An aspartate near the start of a short helix sat in the middle of the site studied here, on a bacterial SnoaL-like domain-containing protein, and the binder set against it was a nanobody. All structures and outcomes below come from computation, and no affinity was measured.

Target sequence: MSMENQKDITLQFNEAITNQDIDGLAVLMTDDHVFIDSANTEFRGKDKALQAWQGFFEAFPEYKNVFDQVEAKTDTVVILGHSICPSNKELDGPAIWTAKVEGDKLAEWRVYEDTSENRKKLGIAG

Starting nanobody: DVQLVESGGGLVQPGGSLRLSCAASESILKTNSMAWYRQGPGEQRELVAVISIRGNTLYADSVKGRFTISRDNAKNMVYLLMSNLRPEDTAVYYCNRNSREPWGQGTQVTVSS

Folding the sequences together gives this model.
């Protein structure tokens, strides 16, 4: 599995999030997919993750992620960027994501607050 | 305004084939995975197949290996090629994105012995 393939799958996952495309998310998830939000809440299993995304899209239909930098490492894609959500300032600002790809699907999607502590943990300069 | 127009249904014998077509607006196709759903008499609508914007697919277990979903963005079309049809495939077939209103009128597929 190439690093370019990992980036491409990760970008497709974000396109599905931005477009509120639940079916598109489902196509890209492994059966044992896990979603971890910025509060470290885990939604284990494809069905639970999709239910979480459905609820999120209903609550925040304008939510979008903007990827500023995308770097694939051995088994993890690290993304720096920000989220746009004018109706909720807690969702409107800098963020870090990580994605773990298995084959042609995402096994894990994780969101971190963009803090110096998390940048250090994730090996991000600056 | 969303317009989804399904066609290609008909009466077919078991083991036969049909190709369903869905005309969808360019704006929908650019931003959505597209899917086929079906609804038998007295049943809830169920997902049959999904094709993502980039062409990745997902199928219900009941149709894997028999049905093929495809999309042609240049023609604003989504297709469902159905092979080895069975009586239990009898239903009205709909195309949509994420089960959102509005739905099209659907196209009836009837598989009779």
């Amino acid at each position: 599995m190439s690093m370019e393939n990992q980036k491409d799958i990760t970008l497709q996952f974000n396109e599905a999030i931005t477009n509120q495309d639940i079916d598109g998310l489902a196509v890209l998830m492994t059966d044992d997919h896990v979603f971890i939000d910025s509060a470290n809440t885990e939604f284990r299993g494809k069905d639970k993750a999709l239910q979480a995304w459905q609820g999120f899209f209903e609550a925040f239909p304008e939510y979008k992620n903007v990827f500023d930098q995308v770097e694939a490492k051995t088994d993890t894609v690290v993304i720096l960027g920000h989220s746009i959500c004018p109706s909720n300032k807690e969702l409107d600002g800098p963020a870090i994501w990580t994605a773990k790809v298995e084959g042609d699907k995402l096994a894990e999607w994780r969101v971190y607050e963009d803090t110096s502590e998390n940048r250090k943990k994730l090996g991000i300069a600056g | 305004d969303v317009q989804l127009v399904e066609s290609g249904g008909g009466l077919v014998q078991p083991g036969g084939s049909l190709r369903l077509s869905c005309a969808a607006s360019e704006s929908i196709l650019k931003t959505n995975s597209m899917a086929w759903y079906r609804q038998g008499p007295g049943e809830q609508r169920e997902l049959v197949a999904v094709i993502s914007i980039r062409g990745n697919t997902l199928y219900a277990d009941s149709v894997k290996g028999r049905f093929t979903i495809s999309r042609d963005n240049a023609k604003n079309m989504v297709y469902l090629l159905m092979s080895n049809l069975r009586p239990e495939d009898t239903a009205v077939y709909y195309c949509n994105r994420n089960s959102r209103e509005p739905w099209g009128q659907g196209t009836q597929v009837t598989v009779s012995s």

Numbering runs sequentially along each chain and follows no antibody scheme. That aspartate, the target's D23, was surrounded at the outset by the binder's S33, Y37, V50 and N98. The binder's R54 formed salt bridges with D8 and E15 on a neighboring target helix. Each candidate was made from the working design, the best so far, and compared with it.

A35T+S52T was predicted to strengthen binding greatly and became the working design. In the binder's CDR1, A35 had only grazed the target's D23, whereas threonine hydrogen-bonded to it. In CDR2, S52 had made no lasting contact, whereas T52 packed against the target's V27. A hydroxyl suits a carboxylate and a methyl suits a valine, so either edit could have helped, despite the loss of binder N56's hydrogen bond to target Q12.

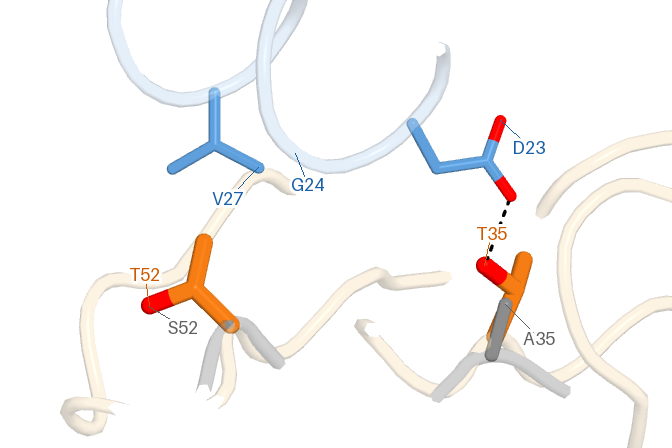
A35T+S52T beside target D23, G24 and V27, with old side chains gray, new ones orange and target residues blue. These views use one predicted model apiece and draw its polar contacts as dashes; the text goes by what most predictions agree on, which may be fewer bonds.

N56R, in CDR2, was predicted to be beneficial and was carried forward. The asparagine had brushed the target's Q12, V27 and L28. Arginine formed salt bridges with D8 and D104 and a hydrogen bond with Q12, suggesting that a long, positive side chain suited this acidic patch.

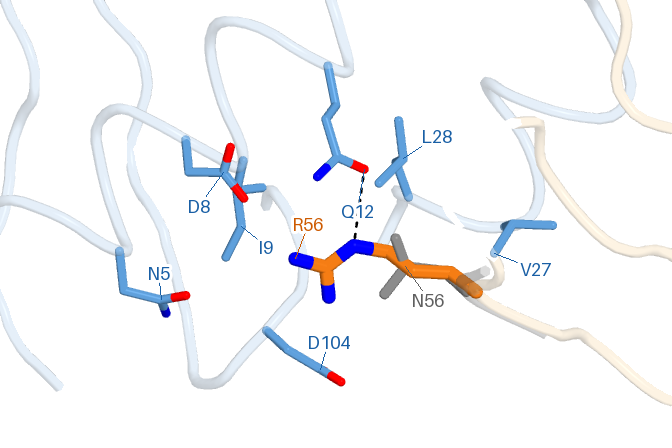
N56R with target residues including D8, Q12 and D104.

With T35A+R56N+R100K, predicted binding was reduced. The reversions removed the hydrogen bond to target D23 and arginine's links to D8, D104 and Q12, which probably explained the decline. In CDR3, R100 had only skimmed target Q20, and lysine found no steady partner.

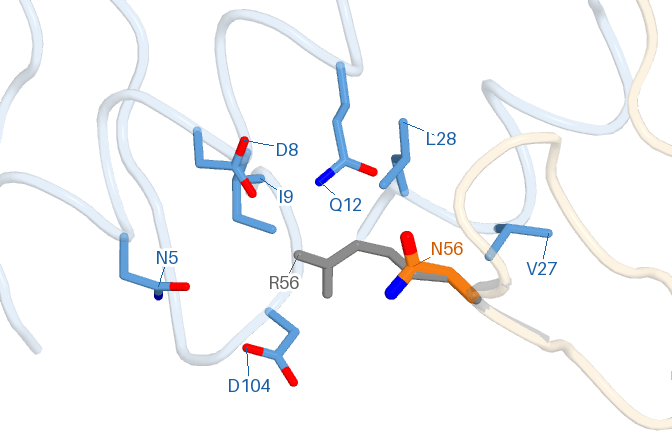
R56N with target residues including D8, Q12 and D104.

N32D was predicted to be neutral and was not kept. This CDR1 position stayed at the fringe, lightly touching target D21 before and both N19 and D21 afterward. Binder I53 gained packing against target E15, without evident benefit.

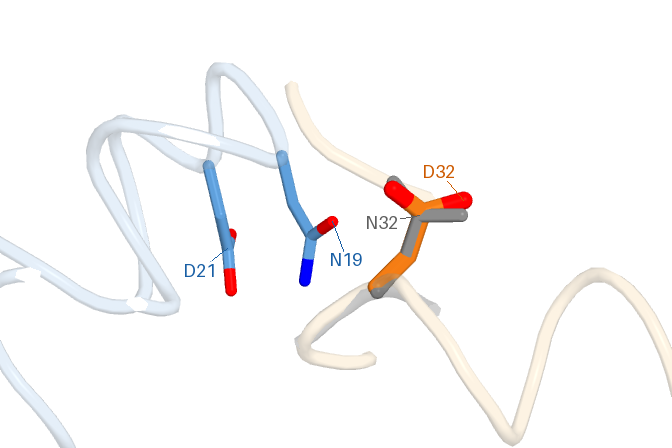
N32D near target N19 and D21.

R56V+R100Y was predicted to weaken binding severely. The complex could not be modelled with confidence, leaving no new contacts to read. Valine has neither the charge nor the reach for arginine's salt bridges to target D8 and D104, though the tyrosine may also have contributed.

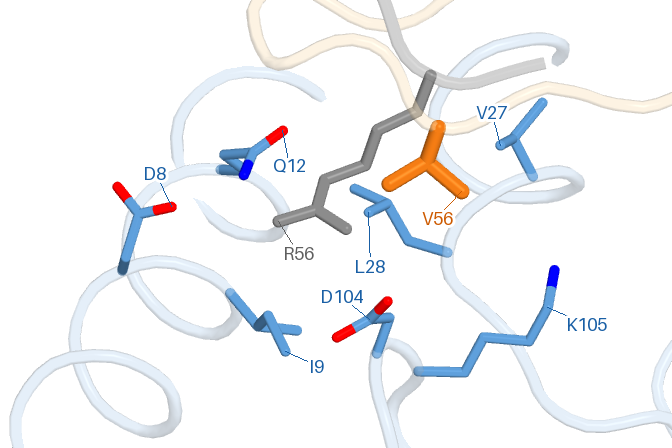
R56V with target residues including D8, Q12 and D104.

Predicted binding fell sharply with R54K+N98K+R100P. No reliable pose emerged. The binder's R54, in CDR2, had packed on target Q12 and paired with E15, while N98, in CDR3, had hydrogen-bonded to D21 and the backbone of I22 and D23. Lysine cannot both donate and accept hydrogen bonds as an amide does, and proline might have distorted CDR3, but the causes could not be separated.

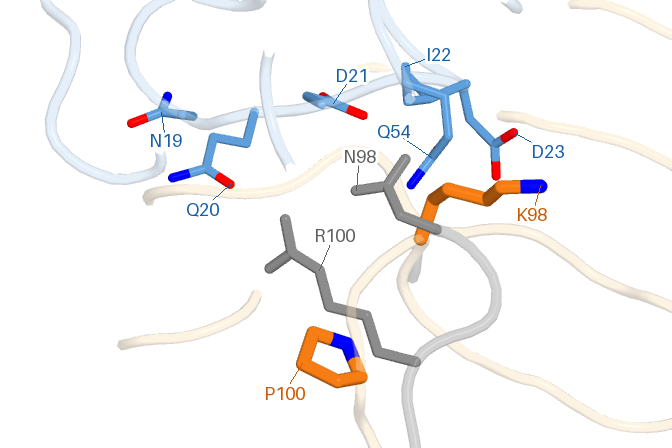
N98K+R100P beside target residues including Q20, D21, I22 and D23.

R54Q+L58F+R100T was predicted to be strongly deleterious. Its placement on the target was uncertain. Glutamine removed the charge that had paired with target E15, and phenylalanine added bulk where CDR2's L58 had rested on V27. Either was a plausible cause.

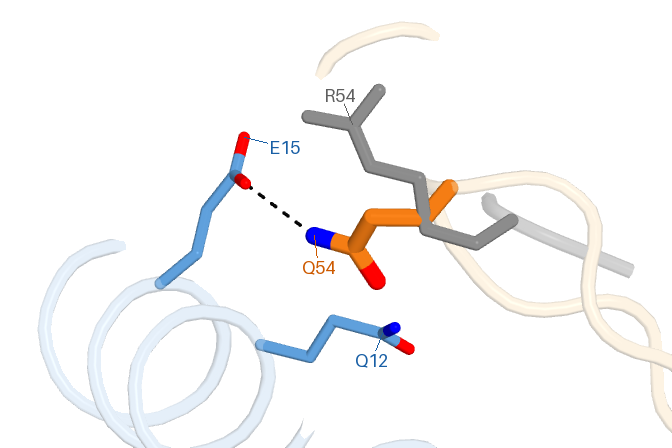
R54Q near target Q12 and E15.

For T57A+R97K+N98G, predicted binding was much reduced, with no dependable model of the complex. The binder's T57 and R97 had made only glancing contact with target V27 and D23, respectively. Suspicion therefore fell on glycine, which removed the whole amide that had engaged the target's D21 to D23 stretch.

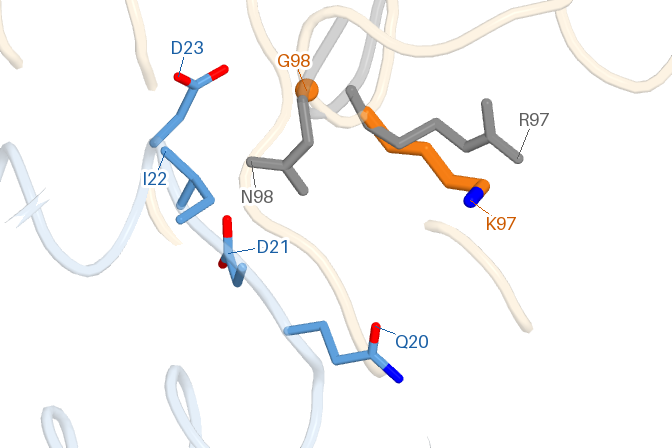
N98G+R97K beside target Q20, D21, I22 and D23.

T35A+R56K+T57A was predicted to weaken binding greatly. Lysine kept a salt bridge to target D104 and packed on V27 and L28, but lost arginine's links to D8 and Q12. A35 gave up the hydrogen bond to D23, while position 57 still just touched V27. Keeping a positive charge at 56 was not enough in this combination.

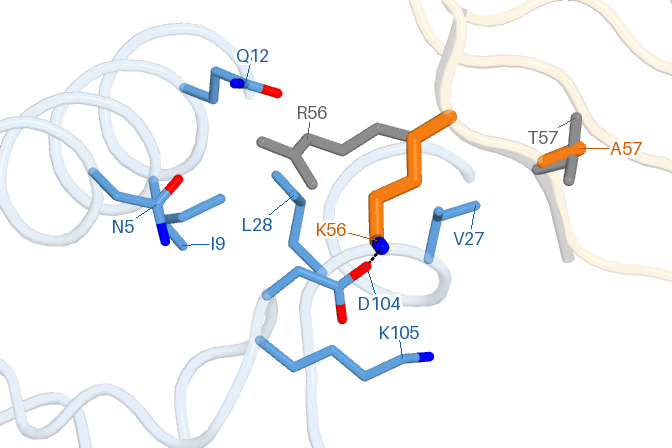
R56K+T57A with target residues including Q12, V27, L28 and D104.

R54L+R100S brought a large reduction in predicted binding, and no pose could be trusted. Leucine could not replace the salt bridge to target E15. That seemed the likelier cause, since R100 had hardly met the target, but the edits were not tested apart.

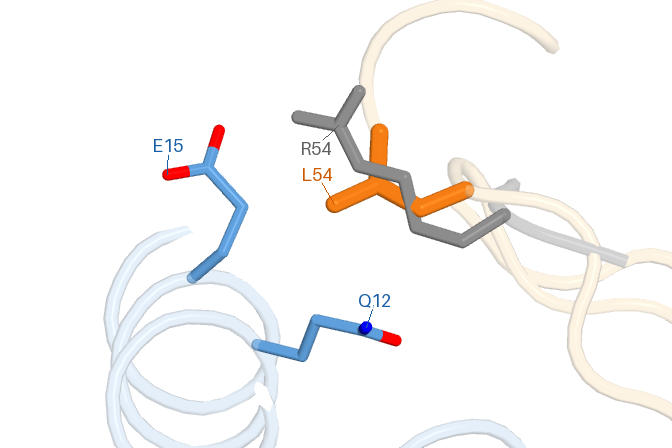
R54L near target Q12 and E15.

I53V+R56I+T57A was predicted to be highly deleterious. Isoleucine at 56 packed on target V27 in place of the polar links to D8, D104 and Q12. In the same loop, V53 lost isoleucine's faint contact with E15 and N19, and A57 changed little. Binder R54 picked up a salt bridge to D8, apparently too little to compensate.

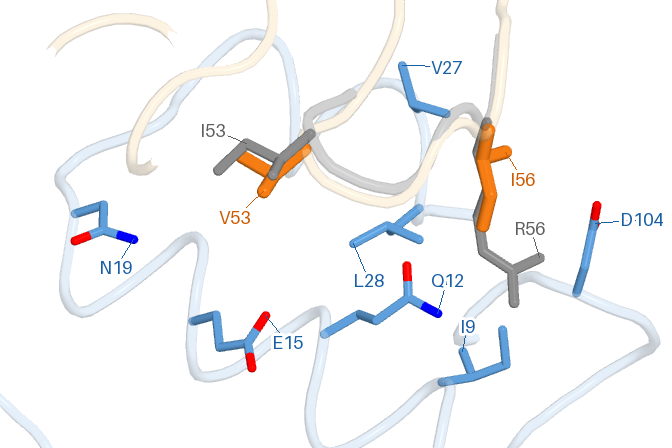
R56I+I53V with target residues including Q12, E15, V27 and D104.

With N32Y+R97H+R100K, predicted binding was improved, and this became the working design. Y32 grazed target N19 and D21, H97 touched D23 as lightly as arginine had, and K100 lost the faint contact with Q20. Binder I53 gained packing on E15, but it had also done so with the neutral N32D. The contacts did not explain the improvement.

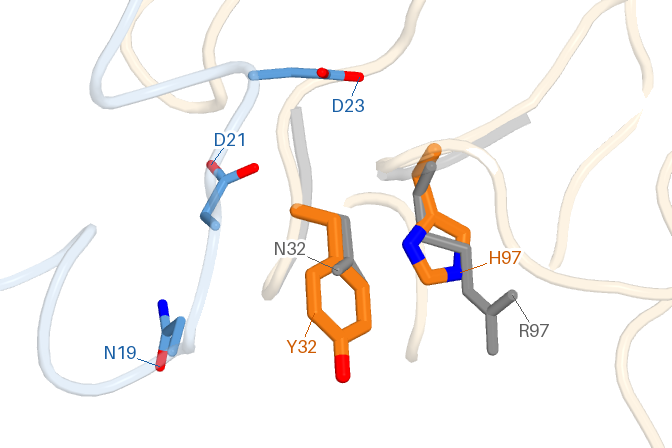
N32Y+R97H near target N19, D21 and D23.

Y32K+S33I+N98R was predicted to weaken binding drastically, and the complex could not be placed reliably. Y32 had been peripheral, but S33, in CDR1, had hydrogen-bonded to target D21 and the backbone of G24. Isoleucine lacks that hydroxyl, and arginine was probably too long for N98's place, however attractive the nearby aspartates.

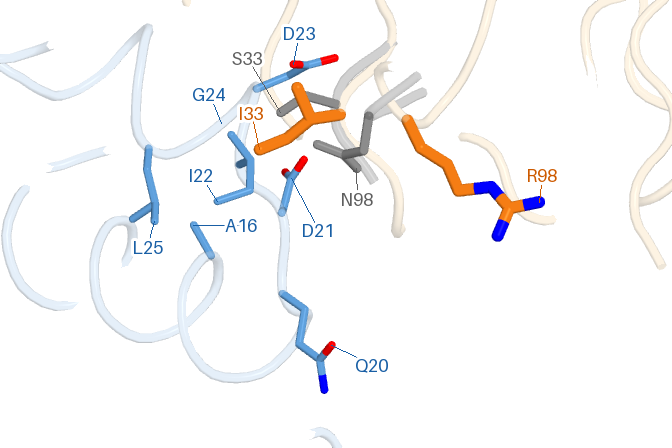
S33I+N98R laid onto the earlier design's pose, with target residues including D21, D23 and G24.

Predicted binding dropped steeply with T31L+N98T, again without a credible pose. In CDR1, T31 had packed on target N19 and hydrogen-bonded to it through the backbone. Leucine might have disturbed that fit, and the short, branched threonine at 98 was unlikely to reproduce asparagine's bonds.

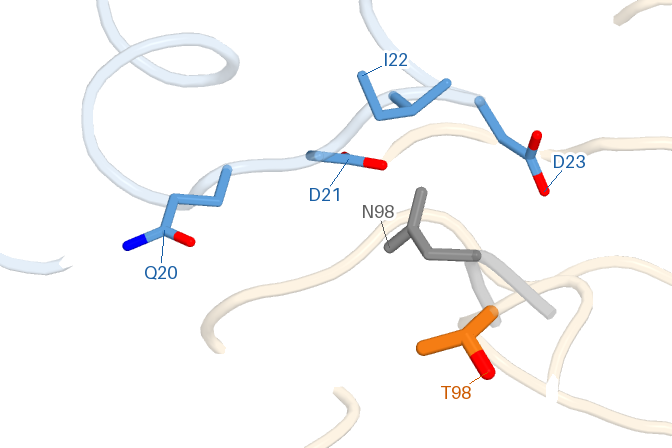
N98T beside target Q20, D21, I22 and D23.

S33R+N98L was predicted to be severely deleterious. No convincing complex resulted. Leucine is close to asparagine in size, but its side chain cannot hydrogen-bond to target D21 or the adjoining backbone. Arginine at 33 may also have crowded the space that serine had occupied against D23.

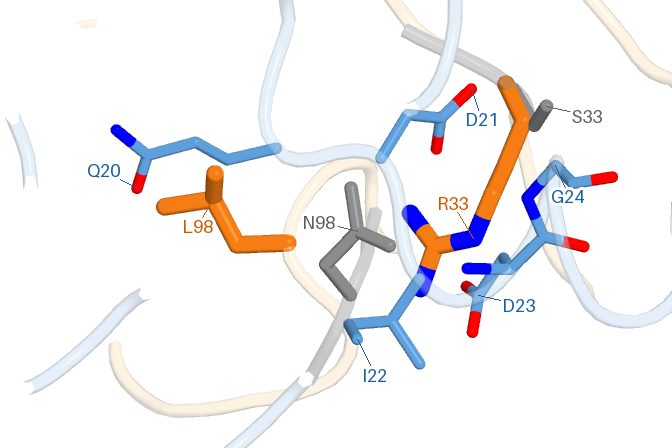
S33R+N98L laid onto the earlier design's pose, with target residues including D21, D23 and G24.

N98S was predicted to weaken binding. Serine preserved the hydrogen bonds to the target backbone at I22 and D23, but lost the one to D21 and the packing on D21 and D23. This single edit suggested that a small polar residue could hold the pose, while asparagine's extra reach completed the fit.

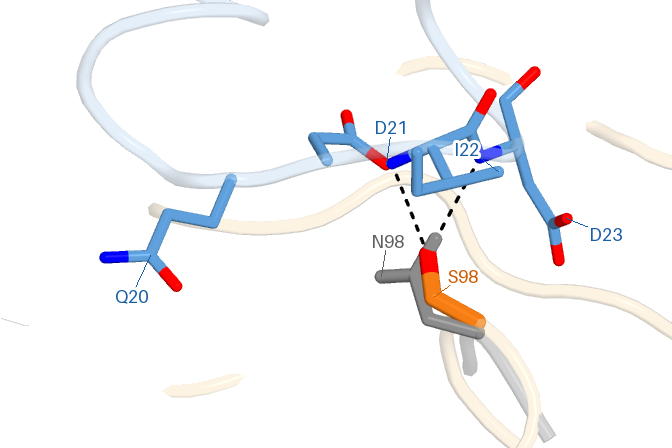
N98S beside target Q20, D21, I22 and D23.

With S33W, predicted binding was greatly reduced, and the pose became uncertain. Serine had nestled against target D21, D23 and G24, where an indole probably had no room. Made alone, this edit showed that position 33 was sensitive in its own right.

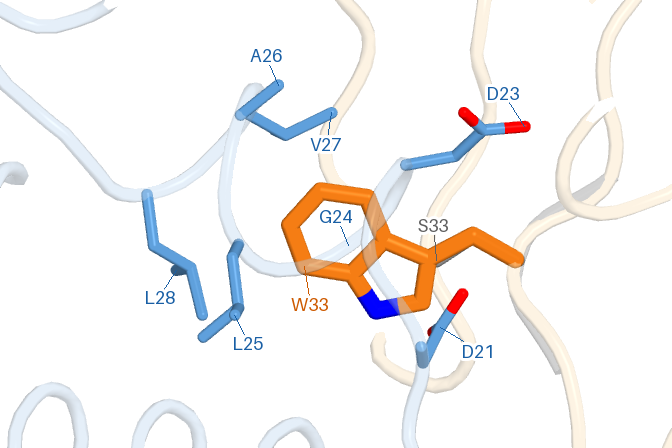
S33W laid onto the earlier design's pose, with target residues including D21, D23, G24 and V27.

Y32H+R54W was predicted to be deleterious. H32 turned a light touch into a hydrogen bond with the target's N19 backbone and packing on D21. W54 packed on Q12 and E15 but lost the salt bridge. Elsewhere, binder N98 gained contacts with the Q20 backbone and I22 but lost its hydrogen bond to D21, while Y37 lost its hydrogen bond to D23 and R56 its salt bridge to D8. The polar losses seemed to outweigh the gains.

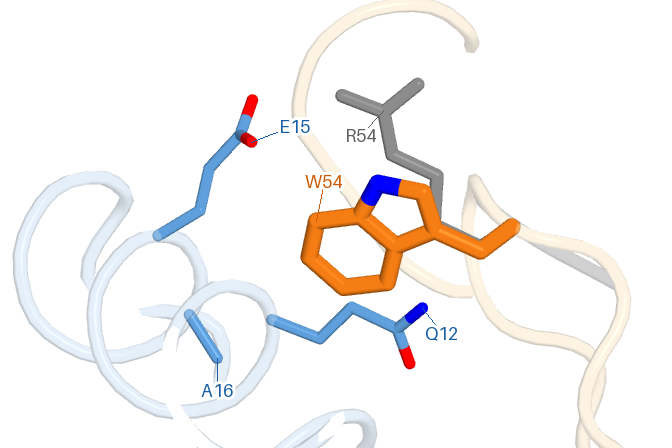
R54W near target Q12, E15 and A16.

The best design overall carried A35T+S52T+N56R+N32Y+R97H+R100K. Its interface was modelled with confidence, and its predicted binding was greatly improved over the start.

Final nanobody: DVQLVESGGGLVQPGGSLRLSCAASESILKTYSMTWYRQGPGEQRELVAVITIRGRTLYADSVKGRFTISRDNAKNMVYLLMSNLRPEDTAVYYCNHNSKEPWGQGTQVTVSS

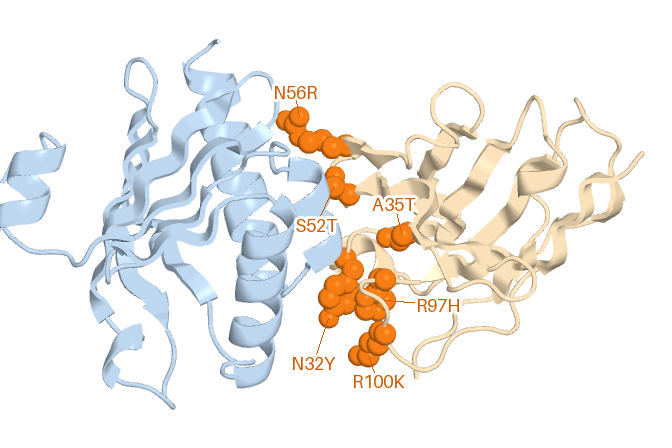
The whole final complex, with the target pale blue, the binder pale orange and side chains that differ from the start as orange spheres.

Against this target, the predictions favor compact hydrogen-bonding side chains around D21 to G24: serine at binder position 33, threonine at 35 and asparagine at 98, supported by the framework's Y37 and by T31 against target N19. They favor modest nonpolar surfaces over target V27, supplied by V50, T52 and L58. Along the target's D8, Q12 and E15 they favor arginine at binder positions 54 and 56, although the case for 54 rests on combined edits. Positions 32, 97 and 100 made little contact and appeared more tolerant. The predictions argue against bulk at 33, replacing the amide at 98, and trading either CDR2 arginine for hydrophobic packing.